# Fitting a nanobody to a charged helical surface

How can a binder grip a surface crowded with charges? Charged groups pay a price for leaving water, so a binder must offer them partners or cover their carbon stems while leaving the tips exposed. The site here, on a DUF3024 domain-containing protein from Burkholderiales, mixes acidic and basic residues with a few nonpolar ones across helices and neighboring loops.

Target sequence: MNAARAPRDLTLHRLERALKERVRYRFVQPTVLIDEQGYRVESPCCSRNVDSSGGTIAIALLKPPVGEHPCWTLCARDHQQQAWVEKERADQIEPLLDLLCLDSERQFWP

Starting nanobody: QVQLQESGGGLVQPGGSLRLSCAASGTLVSASIMGWYRQAPGKERELVASISRYLITDYAESVEGRFTISRDNVKNTLYLQMNSLKPEDTAMYYCRDFRTDSWGQGTQVTVSS

Folding the sequences together gives this model.
């Protein structure tokens, strides 16, 4: 398969577009990576107290539906435990993207 | 060609109320995360309230319980109801559409001490 013609992931593009609407942490550009668990959102860490100003931190993991009655799952990163913590499930992706971008409870973005 | 026009500012005594409006054209307020910012002289612009497409709201700690953000999809207008106003609420108030990254020109709120 030619790398220049690899299929584009529609969910990836939707997530990248939604991240432009985020209310918090707008002074840096997050990135989305795809792995076996789903879509991982990472961002540069701009805290002045970090060990490395150029480091990245995990923000969110969006898991696509699997199984007979699939739903989307949105997880936040617990940095102390280095683990994903489920925050919400939904039949549609849009409410989860809205939750991630608004972040009213300060669960995703630093 | 997105335009946001704020109105409803003015001079009010402490303890008073005002309702700000942000009329939108070229975009639908229901299609975006929307917010209200304020900027006092000599200070940076700060977010005071936001509302999601699904009507989930968030407020700055300094205005929680006193301000209410809402929208009217028929009139395509965003609102900020401001109650129990204090002199520290004196600022230029701006609305913002986070999807289009658009700003209004602002409306002045002045609370006399």
């Amino acid at each position: 398969m030619n790398a220049a013609r690899a299929p584009r992931d529609l969910t990836l593009h939707r997530l990248e577009r939604a991240l432009k609407e985020r209310v918090r942490y707008r002074f840096v550009q997050p990135t989305v990576l795809i792995d076996e668990q789903g879509y991982r959102v990472e961002s540069p860490c701009c805290s002045r107290n970090v060990d490395s100003s150029g480091g990245t931190i995990a923000i969110a993991l969006l898991k696509p539906p699997v199984g007979e009655h699939p739903c989307w799952t949105l997880c936040a990163r617990d940095h102390q435990q280095q683990a994903w913590v489920e925050k919400e499930r939904a039949d549609q992706i849009e409410p989860l993207l809205d939750l991630l971008c608004l972040d009213s409870e300060r669960q995703f973005w630093p | 060609q997105v335009q946001l026009q704020e109105s409803g500012g003015g001079l009010v005594q402490p303890g008073g109320s005002l309702r700000l409006s942000c009329a939108a054209s070229g975009t639908l307020v229901s299609a975006s995360i929307m917010g209200w910012y304020r900027q006092a002289p000599g200070k940076e612009r700060e977010l005071v309230a936001s509302i999601s497409r699904y009507l989930i709201t968030d407020y700055a700690e300094s205005v929680e319980g006193r301000f209410t953000i809402s929208r009217d999809n028929v009139k395509n207008t965003l609102y900020l109801q401001m109650n129990s106003l204090k002199p520290e609420d004196t600022a230029m108030y701006y609305c913002r559409d986070f999807r289009t990254d658009s700003w209004g020109q602002g409306t002045q709120v002045t609370v006399s001490s």

All structures and binding effects described here come from computation, and none was measured. Numbering runs sequentially along each chain, without an antibody numbering scheme. Each step makes one or more replacements in the reference, the best design up to that point.

## The binder's loops around target Glu21 and Arg26

What happens when S32K, F98Y and R99Y are made together? In the starting binder, Ser32 has no steady contact, Phe98 lies against target Glu21, Val23 and Arg26, and Arg99 rests on Glu21.

The predicted gain is large, and this variant becomes the reference. Tyr98 keeps the old contacts and adds a backbone hydrogen bond with Arg26, while Tyr99 spreads over target Arg17, Lys20 and Glu21. Lys32 only grazes Glu21. Binder Ile33 gains a backbone hydrogen bond with Glu21 and a contact with target Leu102. Aromatic rings plausibly suit the long stems of these charged residues, but no single replacement can be credited.

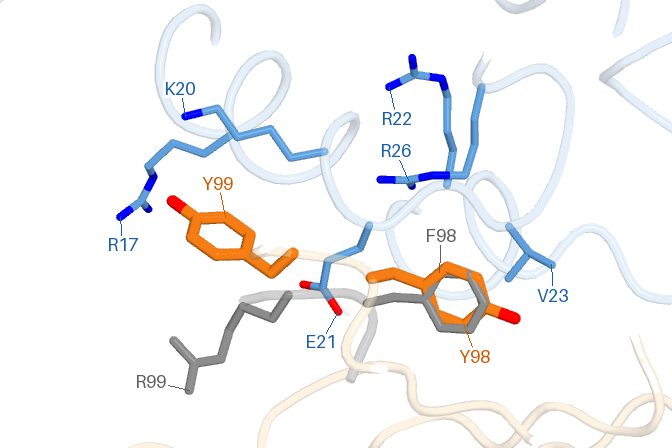
F98Y and R99Y near target Arg17, Lys20, Glu21 and Arg26, with old side chains in gray, new ones in orange and target residues in blue. Each close-up shows one of several predicted models, with close polar atoms joined by dashes; the discussion ignores those that don't recur across predictions.

How does the combination of R53K, Y54N and Y99W fare? Binder Arg53 forms salt bridges with target Glu21 and Asp98, Tyr54 covers Glu94, Pro95 and Asp98, and Tyr99 lies across Arg17, Lys20 and Glu21.

It underperforms badly in silico, and the binder has no reliable placement. Lysine may span two acids less well than arginine, asparagine offers less surface, and tryptophan needs more room. Any of these could be responsible.

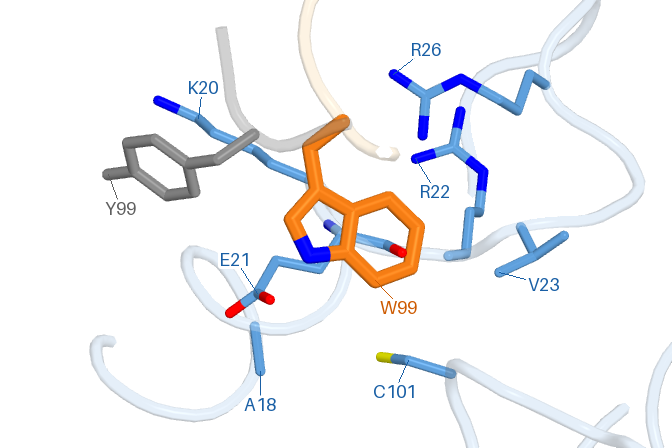
Y99W, overlaid on the reference pose, near target Lys20, Glu21 and Val23.

What does Y98N do alone? Binder Tyr98 sits against target Glu21, Val23 and Arg26.

Predicted binding is sharply reduced, with no trustworthy pose. Asparagine still has a backbone for hydrogen bonding, so the likelier cause is the missing ring, which covers Val23 and the neighboring stems.

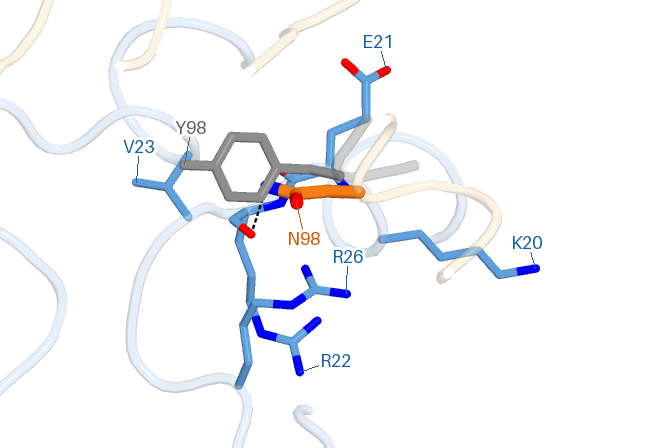
Y98N beside target Glu21, Val23 and Arg26.

What is the effect of R96H? Binder Arg96 holds its positive charge close to that of target Arg26.

The replacement is computed to be strongly unfavorable, and the complex becomes uncertain. Removing a like charge might seem helpful, and the contacts do not explain the loss. Arg96 may help support its own loop.

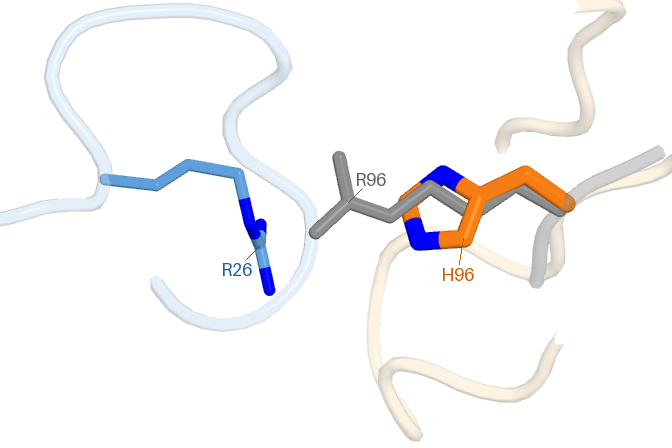
R96H, overlaid on the reference pose, beside target Arg26.

## CDR2 and its neighbors along the target's Glu94 to Arg106 stretch

How does Y54L compare with the reference? The ring of binder Tyr54 rests on target Glu94, Pro95 and Asp98.

The result is a large predicted loss. Leu54 touches the same residues, and binder Ser52 even gains packing against target Asp98 and Leu102. Touching the same partners need not mean fitting them equally well: a flat ring probably lies on proline better than a branched chain does, and is less greasy beside the acids.

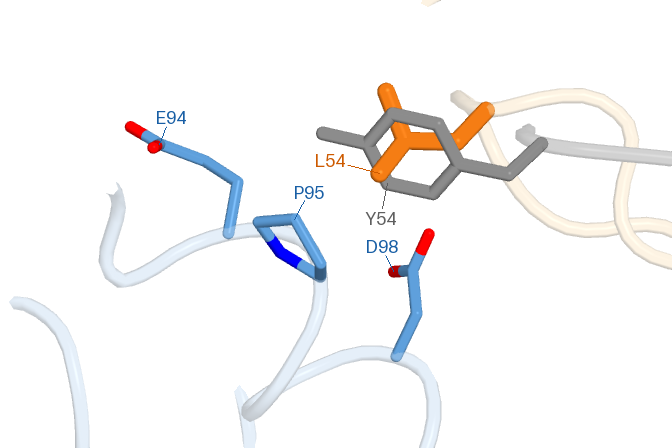
Y54L against target Glu94, Pro95 and Asp98.

What follows from D58Y? Binder Asp58 contacts target Ser104 and forms a salt bridge with Arg106.

This is expected to hurt greatly, and no dependable pose emerges. Tyrosine removes the negative charge and adds bulk, which may be hard to accommodate beside this target loop.

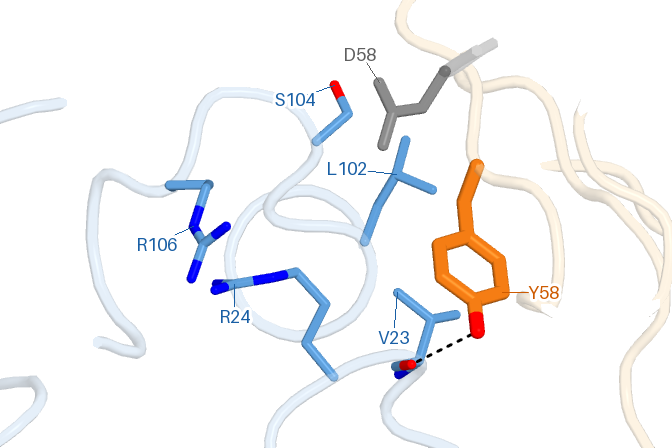
D58Y near target Leu102, Ser104 and Arg106.

What do S52T, R53Y and Y98L do together? Binder Ser52 hydrogen-bonds to target Asp98, Arg53 pairs with Glu21 and Asp98, and Tyr98 covers Glu21, Val23 and Arg26.

Predicted binding falls steeply, leaving the binder's position unresolved. Tyrosine cannot make Arg53's salt bridges, leucine lacks a ring, and threonine adds a methyl group beside a hydrogen bond. Their separate effects are unknown.

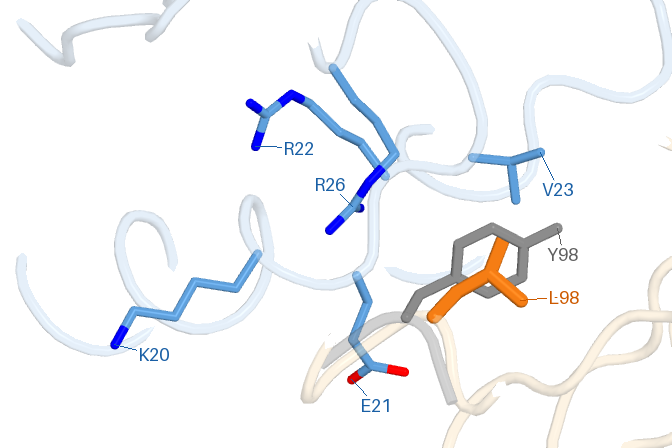
Y98L, overlaid on the reference pose, near target Glu21, Val23 and Arg26.

How does the binder respond to D58G? This removes the side chain that meets target Ser104 and Arg106.

It underperforms in silico, though less severely than D58Y. Gly58 only brushes Leu102 and Ser104, and the salt bridge is gone. Binder Ser52 and Arg53 gain packing on target Asp98, but Ile33 loses Leu102. Both results at position 58 suggest that a compact acid suits it, with added bulk costing more than an empty space.

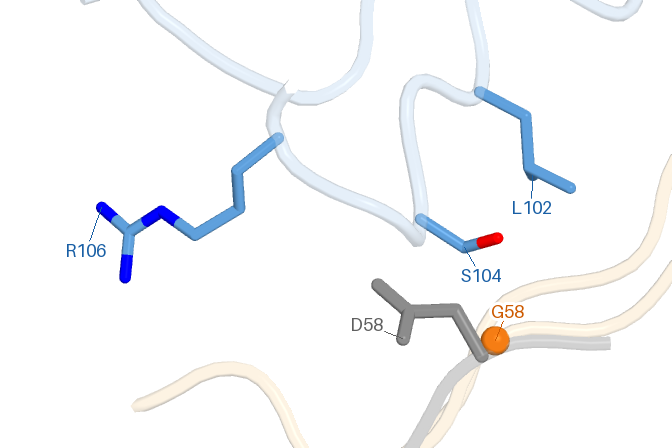
D58G near target Leu102, Ser104 and Arg106.

What comes of combining I56S, Y98I and Y99E? Binder Ile56 leans on target Leu102, while Tyr98 and Tyr99 together cover Arg17, Lys20, Glu21, Val23 and Arg26.

The set is computed to be highly unfavorable and yields no convincing complex. Both rings disappear, and Glu99 would bring a negative charge near Glu21. These are plausible causes, but the step says little about position 56 alone.

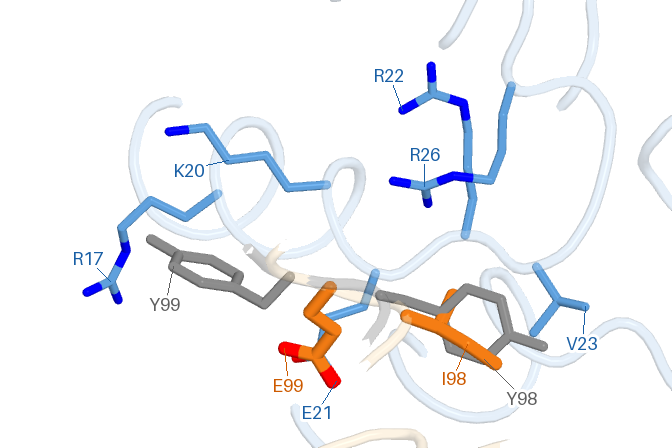
Y98I and Y99E, overlaid on the reference pose, near target Lys20, Glu21, Val23 and Arg26.

What does S50G change? Binder Ser50 makes only glancing contact with target Val23 and Leu102.

There is a plain predicted loss. Gly50 retains a faint contact with Leu102, while binder Ser52 gains packing on target Asp98 and binder Asp58 on Leu102. These shifts do not explain the result, although glycine may loosen the strand leading into CDR2.

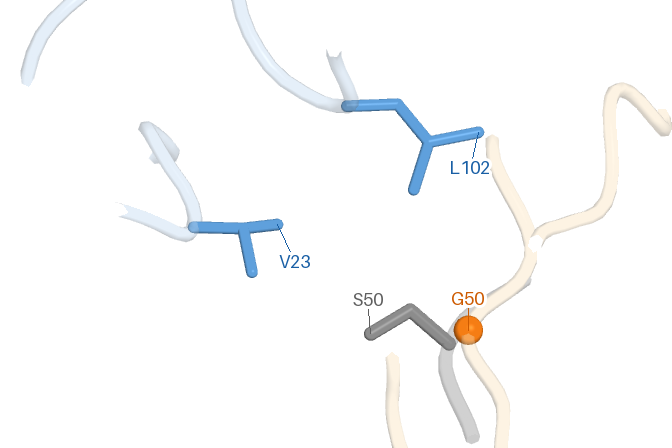
S50G near target Val23 and Leu102.

How do S50D, S52N and Y54F fare as a group? Binder Ser50 skims target Val23 and Leu102, Ser52 hydrogen-bonds to Asp98, and Tyr54 covers Glu94, Pro95 and Asp98.

They are expected to hurt substantially, and the pose is unreliable. Asp50 would put a charge beside nonpolar residues, and Asn52 may be too long for serine's hydrogen bond. Whether phenylalanine alone could serve at position 54 remains open.

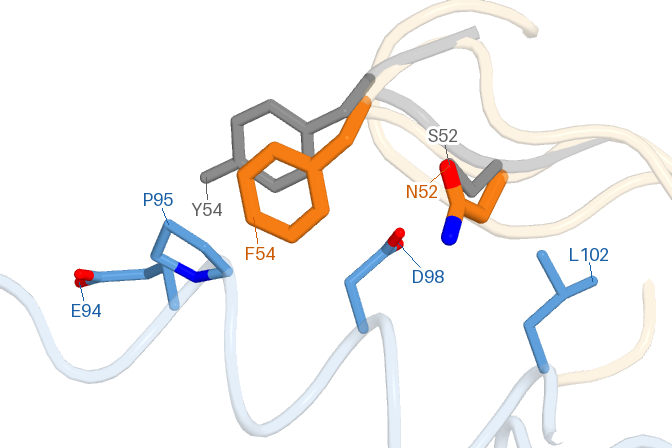
S52N and Y54F, overlaid on the reference pose, near target Glu94, Pro95, Asp98 and Leu102.

What about Y54R? Binder Tyr54 lies on target Pro95, between the acids Glu94 and Asp98.

Predicted binding is reduced, though by less than with leucine. Arg54 touches Pro95 and Asp98 but loses Glu94 and forms no salt bridge. Binder Asp58 also loses its bridge to target Arg106. Arginine's flat, charged tip may partly substitute for the ring, but the shape of tyrosine appears to fit better.

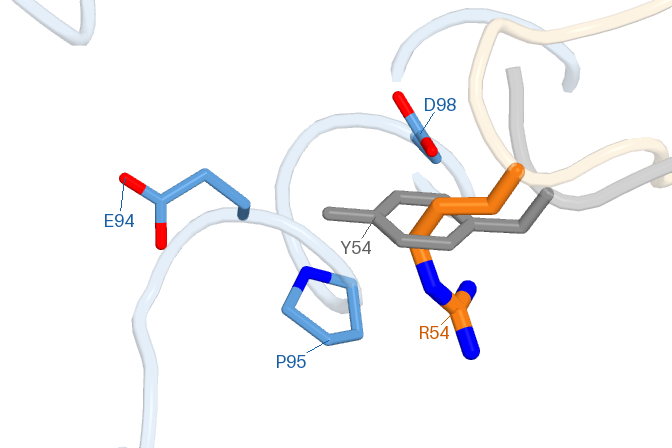
Y54R against target Glu94, Pro95 and Asp98.

How does I56A turn out? Binder Ile56 presses against target Leu102.

The variant clearly outperforms the reference in silico and takes its place. Ala56 scarcely reaches Leu102, so the contacts offer no direct explanation. A smaller side chain may relieve crowding or let CDR2 settle more comfortably.

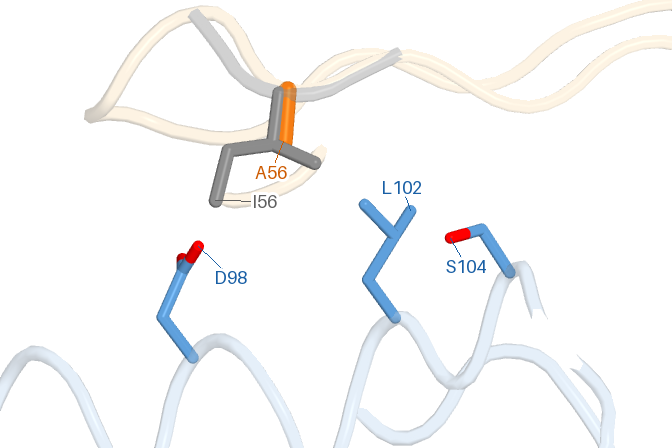
I56A near target Asp98, Leu102 and Ser104.

## CDR1 and CDR3 facing the target's Lys20 to Arg26 stretch

What results from K32M, I33H and Y99H together? Binder Lys32 grazes target Glu21, and Tyr99 now rests on Lys20 and Glu21. Ile33 contacts Glu21, Cys101 and Leu102, with a backbone hydrogen bond to Glu21.

A large predicted loss follows, without a credible pose. Polar histidine may be a poor match for Cys101 and Leu102, but the smaller ring at 99 and the lost charge at 32 could also contribute.

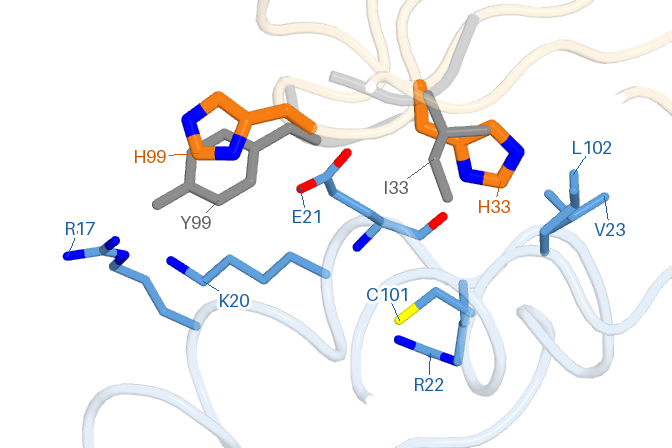
I33H and Y99H, overlaid on the reference pose, near target Lys20, Glu21, Cys101 and Leu102.

What does the charge reversal R96E do? Binder Arg96 still sits near the like charge of target Arg26.

It is computed to be very unfavorable, and the binder cannot be placed with any certainty. Since both histidine and glutamate fare poorly, arginine probably has a role that the target contacts do not reveal, perhaps in shaping CDR3.

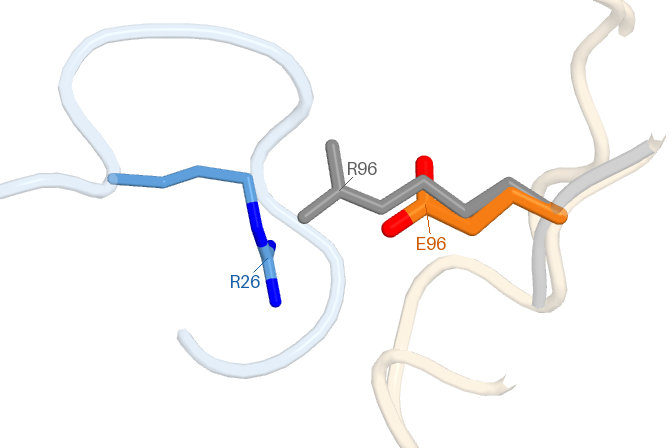
R96E, overlaid on the reference pose, beside target Arg26.

How does Y98D fare? Binder Tyr98 covers target Glu21 and Val23 and meets Arg26 through both packing and a backbone hydrogen bond.

Predicted binding is greatly reduced, and no firm pose is found. Aspartate could in principle attract Arg26, but it would also sit near Glu21 and leave Val23 poorly covered. The similar loss with neutral asparagine points to the missing ring as the shared cause.

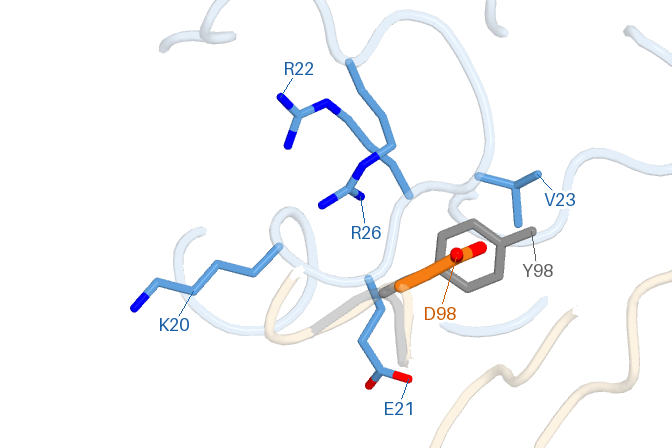
Y98D, overlaid on the reference pose, near target Glu21, Val23 and Arg26.

## The resulting interface

The best design carries S32K, I56A, F98Y and R99Y. Its predicted binding is far better than that of the starting nanobody, and its interface is modelled with confidence. In this model, binder Asp101 forms a salt bridge with target Arg26, while Asp58 contacts Leu102 and Ser104 without its earlier bridge to Arg106.

Best design: QVQLQESGGGLVQPGGSLRLSCAASGTLVSAKIMGWYRQAPGKERELVASISRYLATDYAESVEGRFTISRDNVKNTLYLQMNSLKPEDTAMYYCRDYYTDSWGQGTQVTVSS

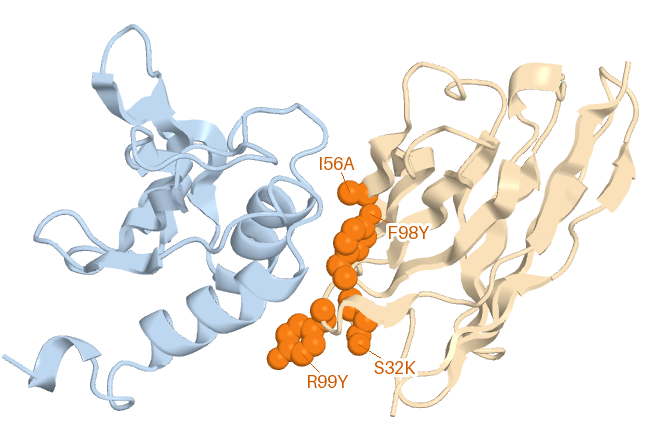
The whole final complex, with the target in pale blue, the binder in pale orange and side chains that differ from the start as orange spheres.

## What this target wants from a binder

The predictions favor aromatic rings laid across the target's charged surface: binder Tyr98 over Glu21, Val23 and Arg26, Tyr54 over Glu94, Pro95 and Asp98, and Tyr99 over Lys20 and Glu21. Between them, binder Ile33 supplies nonpolar contact with target Cys101 and Leu102, Arg53 bridges Glu21 and Asp98, and Ser52 hydrogen-bonds to Asp98. The evidence is firmest for positions 54 and 98, since 33, 52, 53 and 99 change only in combinations.

Elsewhere on the binder, the predictions favor a small alanine at 56, serine over glycine at 50, a compact acid at 58, and arginine at 96 despite its like-charged neighbor. They argue against small polar residues at 98, leucine or arginine at 54, and tyrosine or glycine at 58. Above all, they caution against choosing a replacement just because it opposes a nearby target charge, as Y54R, R96E and Y98D each bring a predicted loss.